Target, an AMP-binding enzyme C-terminal domain-containing protein: MTITGRLTAVIIRGGENISIAEVEGVLERHPAVRHAVVIGYPDDRLGERVAAVVVAPSDFDLTACRQWFADQAVARFKTPEHVVRVDAIPTLAAGKPDRAALARLLSDSLG

Starting antibody Fv, with each chain numbered sequentially: VH: EVQLQQSGPELVKPGASVKISCKASGYTSRYFMFNWMKQSPEKSLEWIGEISLHTGGTTDNQKFKAKATLTVDKSSSTAYMQLKSLTSEDSAVYYCARNDFDYWGQGTSVTVSS VL: DIVLTQSPASLAVSLGQRATISCRASESVTADNFMGLQWYQQKPGQPPKVLIYAASKLESGVPARFSGSGSGTDFSLNIHPVEEDDIAMYFCQQDYLDPLTFGGGTKLEIK

Structure prediction before any mutation:
């Protein structure tokens, strides 16, 4: 199941609306990425920054992610600034991503 | 206030390597990327790449991938750039800056002389 | 890579007059409301200092006599009135696509 039906869900980074579905689509085109959930995290300067939680091999990291976005000619401001690799995406009933759990996972990985 | 303090000038021989540093202080954000730039006397600034203080993740300019290696030491809040196989074309002032380019280090002069 | 072409390469302006510096990108550095174009001032022996970000937004602490305009591929830095403290090199820079690139610079002098 994909999360592509959320066309109005955005991350607001420095006043710019970034489509979550667009960024997830770019991630999921990567051969090693099985599933991606893109989420905004708080930033004192920009309001939000872009993070991704990915189901991928253990060697998929921020370097691999940013190289992929560069290879796909995606604008830098849309590119994930933090990447967390997981074995499975936390889910709610009906298989929807558990965004609260993802936010906590992201917060913990940022320290 | 954020400050970036770079290591001092380097005079090195062709073919050698040099490692220059950039120490960050006064930041509070958990998001901190060091960016490295090269400025030669007759050329514009060139972006070498960036490295995350917190994860060590990099984005590299392919032009410099074979020349420069970026690393960090999180415990000392210090980024490093190693330049290898130095030639006279590597003689330049090298700057670090944080992710939004609002704070820059003072620059490190590298001179490669025969 | 996005090439930024500045013009003129050097400019001599009388005190109190207007200086205009152009930056042309080889491809668009804007999308939606994002403006991936910055202007920097660099005085001898000093690192660059950001003046304008997002094409037209004045960095904190920068005098209002500096202004930026443009979109797409064509951008301008305007200095009015020019003061003696403005003798410096000026660079444009794009952060729209990796790799980040800088313009060739424009030297401003007082005649």
């Amino acid at each position: 199941m994909t999360i592509t039906g959320r066309l109005t869900a955005v991350i607001i980074r420095g006043g710019e609306n970034i489509s979550i579905a667009e960024v997830e689509g770019v991630l999921e085109r990567h051969p090693a990425v099985r599933h991606a959930v893109v989420i905004g995290y708080p930033d004192d300067r920009l309001g939000e920054r872009v993070a991704a939680v990915v189901v991928a091999p253990s060697d998929f990291d921020l370097t691999a992610c940013r190289q992929w976005f560069a290879d796909q000619a995606v604008a830098r401001f849309k590119t994930p600034e933090h990447v967390v690799r997981v074995d499975a995406i936390p889910t709610l009933a009906a298989g929807k991503p558990d965004r609260a759990a993802l936010a906590r996972l992201l917060s913990d990985s940022l320290g | 206030e954020v400050q970036l303090q770079q290591s001092g000038p380097e005079l090195v021989k062709p073919g050698a390597s040099v490692k220059i540093s950039c120490k960050a202080s006064g930041y509070t954000s958990r998001y901190f990327m060091f960016n490295w730039m090269k400025q030669s006397p007759e050329k514009s600034l060139e972006w070498i790449g960036e490295i995350s203080l917190h994860t060590g993740g990099t984005t590299d300019n392919q032009k410099f991938k074979a020349k420069a290696t970026l690393t960090v030491d999180k415990s000392s809040s210090t980024a490093y750039m190693q330049l290898k196989s130095l030639t006279s074309e590597d003689s330049a002032v090298y700057y670090c800056a944080r992710n939004d380019f609002d704070y820059w280090g003072q620059g490190t002069s590298v001179t490669v002389s025969s | 890579d996005i090439v930024l072409t500045q013009s003129p390469a050097s400019l001599a302006v009388s005190l109190g007059q207007r200086a205009t510096i152009s930056c042309r990108a080889s491809e668009s550095v804007t999308a939606d409301n994002f403006m991936g174009l910055q202007w920097y001032q660099q005085k001898p022996g000093q690192p660059p200092k950001v003046l304008i970000y997002a094409a037209s937004k004045l960095e904190s602490g920068v005098p209002a006599r500096f202004s930026g305009s443009g979109s797409g591929t064509d951008f301008s830095l305007n200095i009015h009135p020019v003061e003696e403290d403005d003798i410096a090199m000026y660079f444009c820079q794009q952060d729209y696509l990796d790799p980040l690139t800088f313009g060739g610079g424009t030297k401003l002098e007082i005649k």

All structures and binding outcomes here are computed, and none has been measured.

Following light Leu100Asn, the antibody is predicted to bind more weakly. This CDR-L3 leucine rests against target Arg76, and with asparagine the complex cannot be placed reliably. The likely cost is lost nonpolar contact with the long arginine side chain. The starting design remains the incumbent, meaning the best so far.

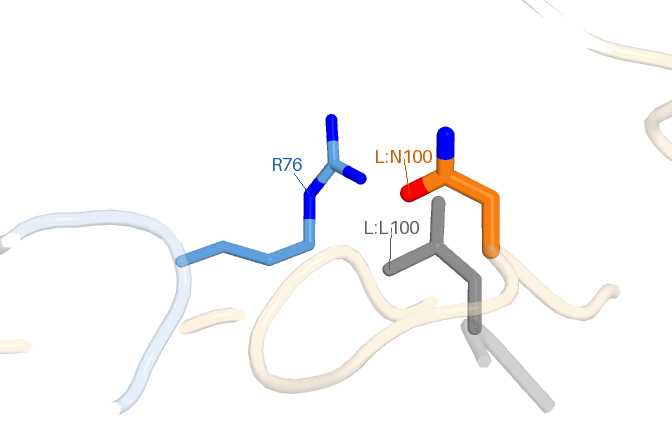
Light Leu100Asn beside target Arg76, with the old side chain gray, the new one orange and target residues blue. Only one of the repeated predictions is pictured each time, with dashes for its possible hydrogen bonds; a bond that most other predictions lack is treated as absent in the text.

Computed for heavy Arg30Gly + Tyr31Glu + Asp102Pro: essentially unaltered binding. In CDR-H1, position 30 loses its hydrogen bond to the backbone of target Gly111. Position 31 leaves target Arg49 and Glu81 for Tyr41, His82 and Leu110, hydrogen bonding to the histidine. In CDR-H3, proline replaces a salt bridge to target Arg45 with packing. Light-chain contacts shift too, and the gains and losses may simply cancel. The incumbent stays.

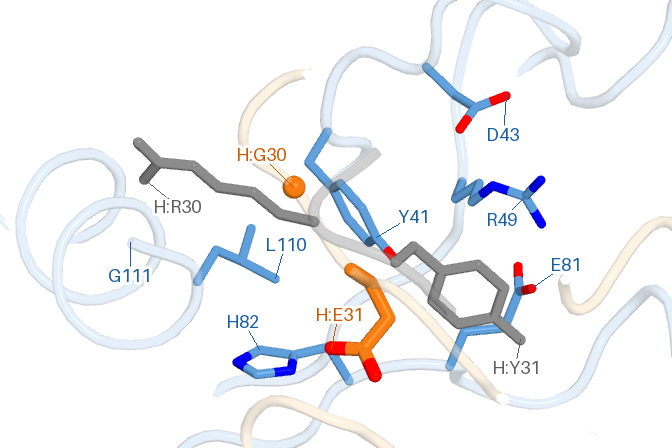
Heavy Tyr31Glu + Arg30Gly with target Tyr41, Arg49, Glu81, His82, Leu110 and Gly111.

The modelled interface after heavy Asn99Asp is plausibly as stable as before. This CDR-H3 asparagine only grazes target Arg49, whereas aspartate forms a salt bridge with it. Pairing charges also means stripping water from them, which may offset the attraction. The substitution is not kept.

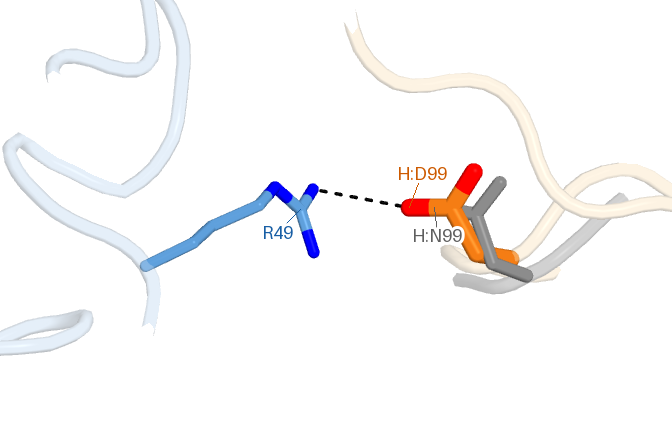
Heavy Asn99Asp beside target Arg49.

Heavy Asp102Glu is expected to leave the complex about as strong as it was. The longer CDR-H3 side chain keeps its charge, but lies against target Arg45 without the salt bridge. Together with the proline mutant, this suggests that the bridge is replaceable. The incumbent keeps aspartate.

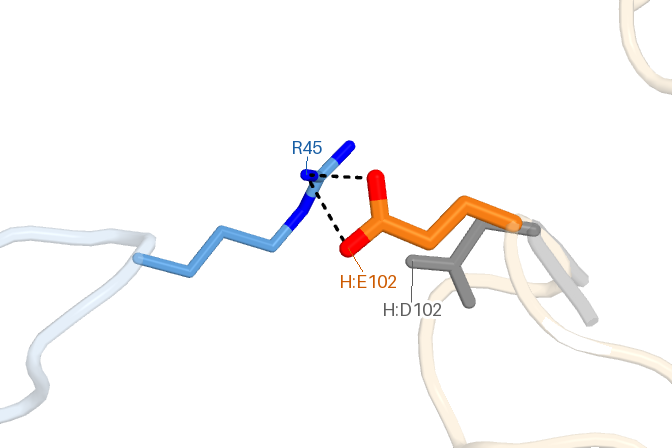
Heavy Asp102Glu beside target Arg45.

Against the target, light Leu97Gly makes for a worse predicted binder. Leucine in CDR-L3 covers target Ala73, while glycine manages only a faint contact with Arg76. Removing the side chain probably costs packing and may also loosen the loop, so leucine stays.

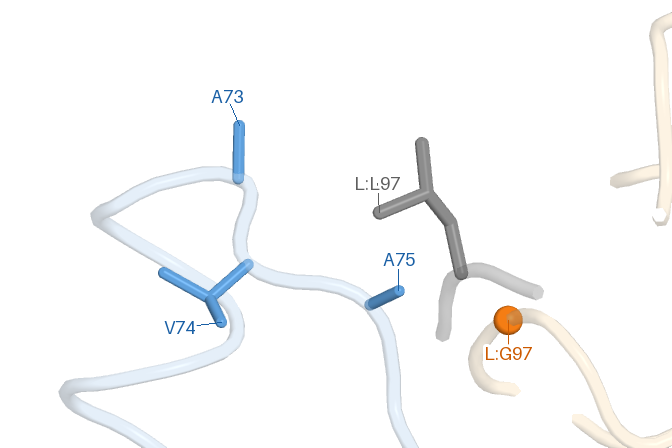
Light Leu97Gly with target Ala73, Val74 and Ala75.

Following heavy Glu50Gln, modelled binding is weaker. The CDR-H2 glutamate forms salt bridges with target Arg66 and Arg76. Glutamine keeps just a hydrogen bond to Arg76, and added packing by light Asp98 on that arginine does not compensate. Since the two side chains are nearly the same size, charge seems to be what matters. Glutamate is retained.

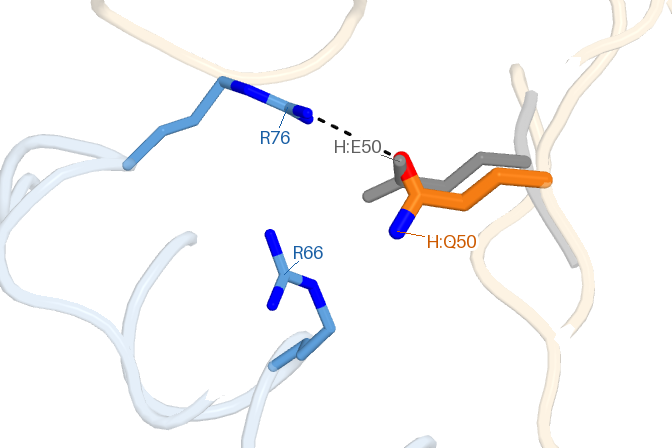
Heavy Glu50Gln with target Arg66 and Arg76.

Computed for light Tyr96Trp: weaker binding to the target. This CDR-L3 tyrosine sits against target Ala75 and Phe77, and its backbone hydrogen bonds to that of Arg76. The mutant has no dependable binding geometry to inspect, but the larger ring may not fit where the backbones approach so closely. It is discarded.

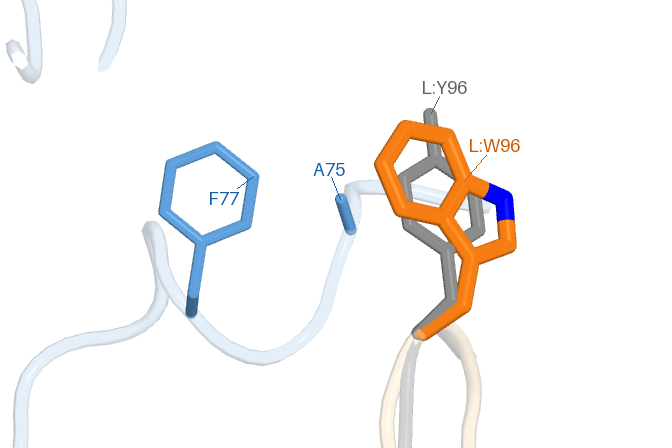
Light Tyr96Trp with target Ala75 and Phe77.

After light Asp98Thr, the computed interface is plausibly as stable as the incumbent's. CDR-L3 gives up a salt bridge to target Arg76, and threonine merely brushes that residue and Ala70. Elsewhere, heavy Thr28 and Arg30 gain hydrogen bonds to target Asp44 and Ser107, respectively, which may compensate. This acid appears more dispensable than heavy Glu50, though the mutant is not adopted.

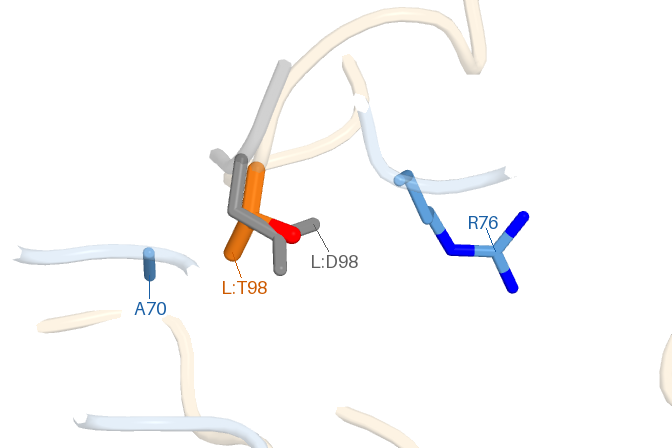
Light Asp98Thr with target Ala70 and Arg76.

Heavy Thr55Asp is expected to strengthen the complex. The CDR-H2 threonine skims target Leu62 and His82, while aspartate settles more firmly against Leu62. No salt bridge appears, so the contacts do not really explain why an acid helps. This mutant becomes the incumbent.

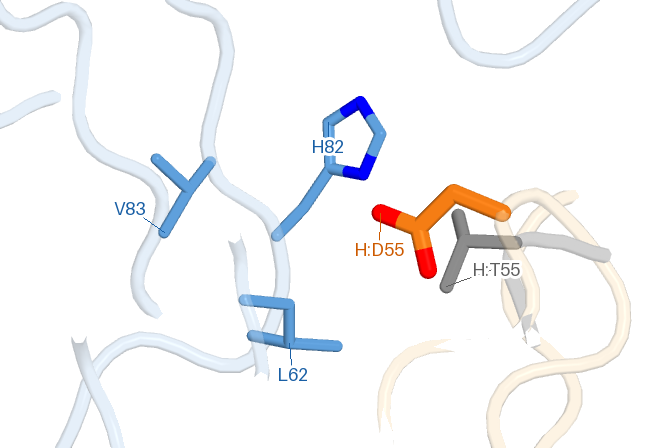
Heavy Thr55Asp with target Leu62, His82 and Val83.

Light Asp95Asn makes for a binder of much the same predicted strength. Either side chain at this CDR-L3 position hardly reaches target Arg76, which may be why the charge matters little. Light Asp32 gains a salt bridge to target Lys78, while light Tyr96 loses its packing against target Phe77. The incumbent stands.

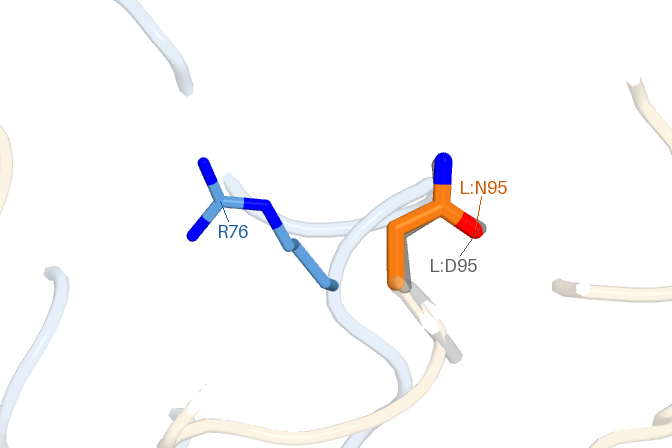
Light Asp95Asn beside target Arg76.

Following heavy His54Ile + heavy Asp100Leu + light Tyr96Leu, the antibody is predicted to bind more strongly. In CDR-H2, isoleucine keeps a glancing contact with target Leu110 and adds similar ones with His82 and Ser109. In CDR-H3, Asp100 bridges to target Arg45 and Arg49 but also lies near the like-charged Asp43. Leucine gives up the bridges, avoids that possible repulsion and nestles against target Arg45 and Leu46.

Light Leu96 preserves the tyrosine's packing against target Ala75 and Phe77 and its backbone bond to Arg76. Nearby, light Asp32 gains a salt bridge to target Lys78, while light Phe34 loses its backbone hydrogen bond to target Glu16. No single substitution can be given the credit, and all three enter the incumbent.

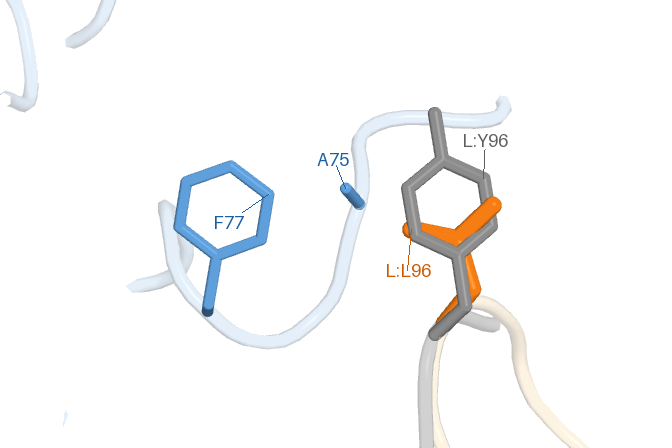
Light Tyr96Leu with target Ala75 and Phe77.

Computed for heavy Tyr31Phe + Phe32Ile + Leu100Asp: binding about level with the incumbent's. In CDR-H1, Phe31 keeps contact with target Tyr41 and Glu81 and adds His82 and Leu110, while position 32 has no lasting contact either way. Asp100 restores the salt bridges to target Arg45 and Arg49, and light Leu97 slips off target Ala73. Opposing effects could be hidden here, so the value of heavy Leu100 alone remains open. None of these substitutions is carried forward.

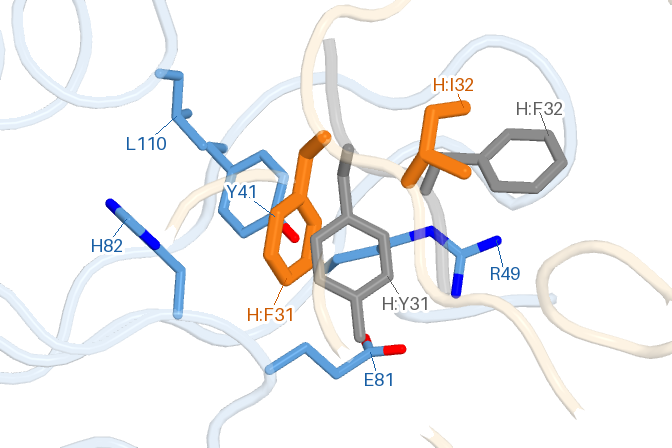
Heavy Tyr31Phe + Phe32Ile with target Tyr41, Arg49, Glu81, His82 and Leu110.

The interface after heavy Glu50Thr + light Ala31Leu + light Leu96Asp is predicted to be far less stable. No trustworthy bound arrangement emerges, so only the old contacts offer clues. Threonine removes the charge that pairs with target Arg66 and Arg76, and aspartate would put a charge against nonpolar target Ala75 and Phe77. The new CDR-L1 leucine adds bulk where alanine just reaches that same patch. Any of these could contribute, and the mutant is dropped.

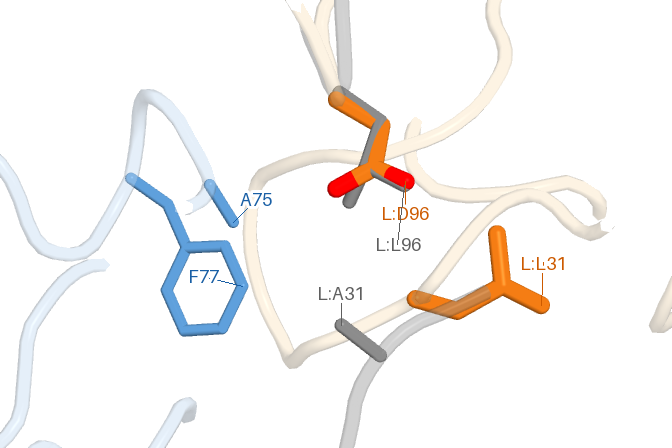
Light Leu96Asp + Ala31Leu, overlaid on the incumbent's pose, with target Ala75 and Phe77.

Heavy Asn99Asp, now made in the current incumbent, is expected to strengthen the complex. Asparagine has only marginal contact with target Arg13, Arg49 and Glu81. Aspartate forms salt bridges with Arg45 and Arg49 and a backbone hydrogen bond to Arg45, although light Lys57 and Glu59 lose their respective bridges to target Glu16 and Arg45. The same substitution is neutral in the starting design, where heavy Asp100 already engages those arginines. With leucine there, an acid at 99 may no longer be redundant, though the backgrounds differ elsewhere too. The substitution is kept.

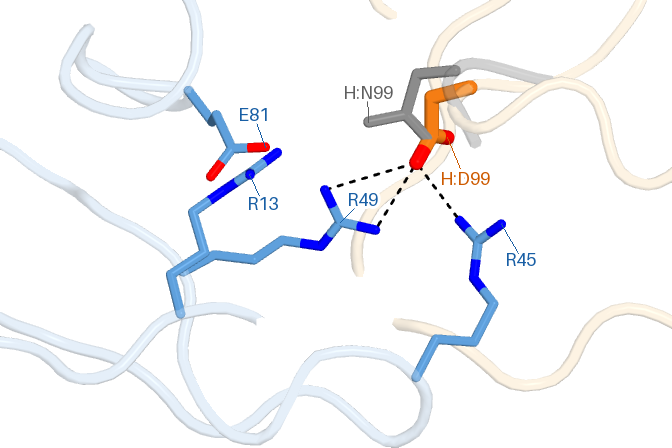
Heavy Asn99Asp with target Arg13, Arg45, Arg49 and Glu81.

Against the target, light Leu97Tyr makes for a binder of roughly unchanged predicted strength. Packing by this CDR-L3 residue moves from target Ala73 to Val74 and Ala75, and heavy Ser29 loses a hydrogen bond to target Asp43. Taken with the glycine mutant, this suggests that the position needs a substantial side chain but tolerates different shapes. Leucine stays.

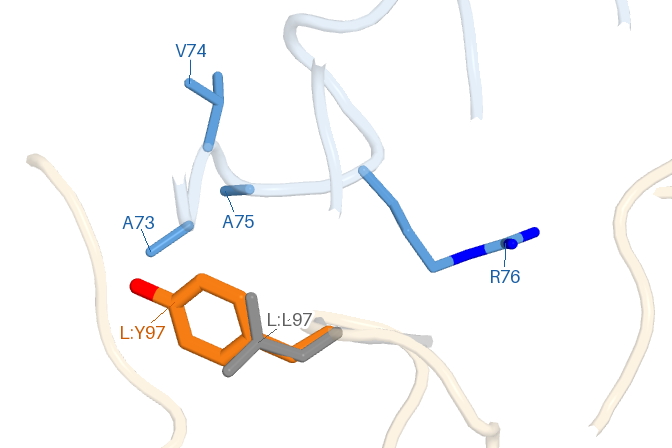
Light Leu97Tyr with target Ala73, Val74, Ala75 and Arg76.

The best design overall carries heavy His54Ile + Thr55Asp + Asn99Asp + Asp100Leu and light Tyr96Leu. It is predicted to bind far better than the starting antibody, and its interface is modelled with confidence.

Final sequence: VH: EVQLQQSGPELVKPGASVKISCKASGYTSRYFMFNWMKQSPEKSLEWIGEISLIDGGTTDNQKFKAKATLTVDKSSSTAYMQLKSLTSEDSAVYYCARDLFDYWGQGTSVTVSS VL: DIVLTQSPASLAVSLGQRATISCRASESVTADNFMGLQWYQQKPGQPPKVLIYAASKLESGVPARFSGSGSGTDFSLNIHPVEEDDIAMYFCQQDLLDPLTFGGGTKLEIK

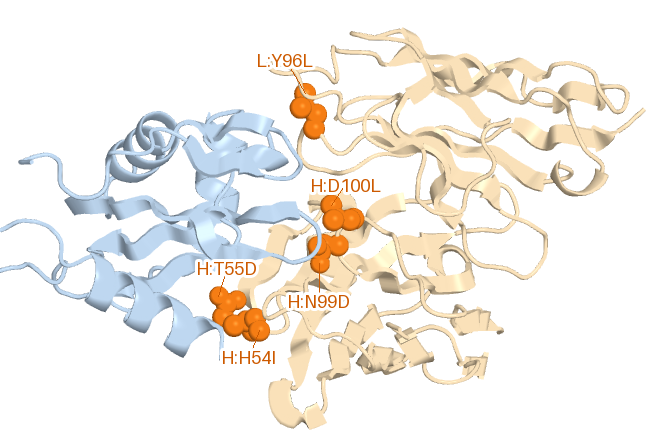
The whole final complex, with the target pale blue, the binder pale orange and side chains that differ from the start as orange spheres.

For this target, the predictions favor well-placed acids facing its arginines, with nonpolar packing alongside. Heavy Glu50 serves target Arg66 and Arg76, while heavy Asp99 serves target Arg45 and Arg49, with heavy Leu100 packed next to it. Aspartate is also favored at heavy 55, for less clear reasons. In CDR-L3, the favored set is leucine at light 96 against target Ala75 and Phe77, leucine or tyrosine at light 97 along target Ala73 to Ala75, and leucine at light 100 against target Arg76.

The predictions argue against neutralizing heavy Glu50, or placing glycine at light 97, asparagine at light 100 or tryptophan at light 96. An acid at light 96 is suspect as well, although it appears only in combination. Salt bridges need judging in context: those from heavy Asp102 and light Asp98 look replaceable, and adding an acid at heavy 99 brings no computed gain in the design that already has one at heavy 100.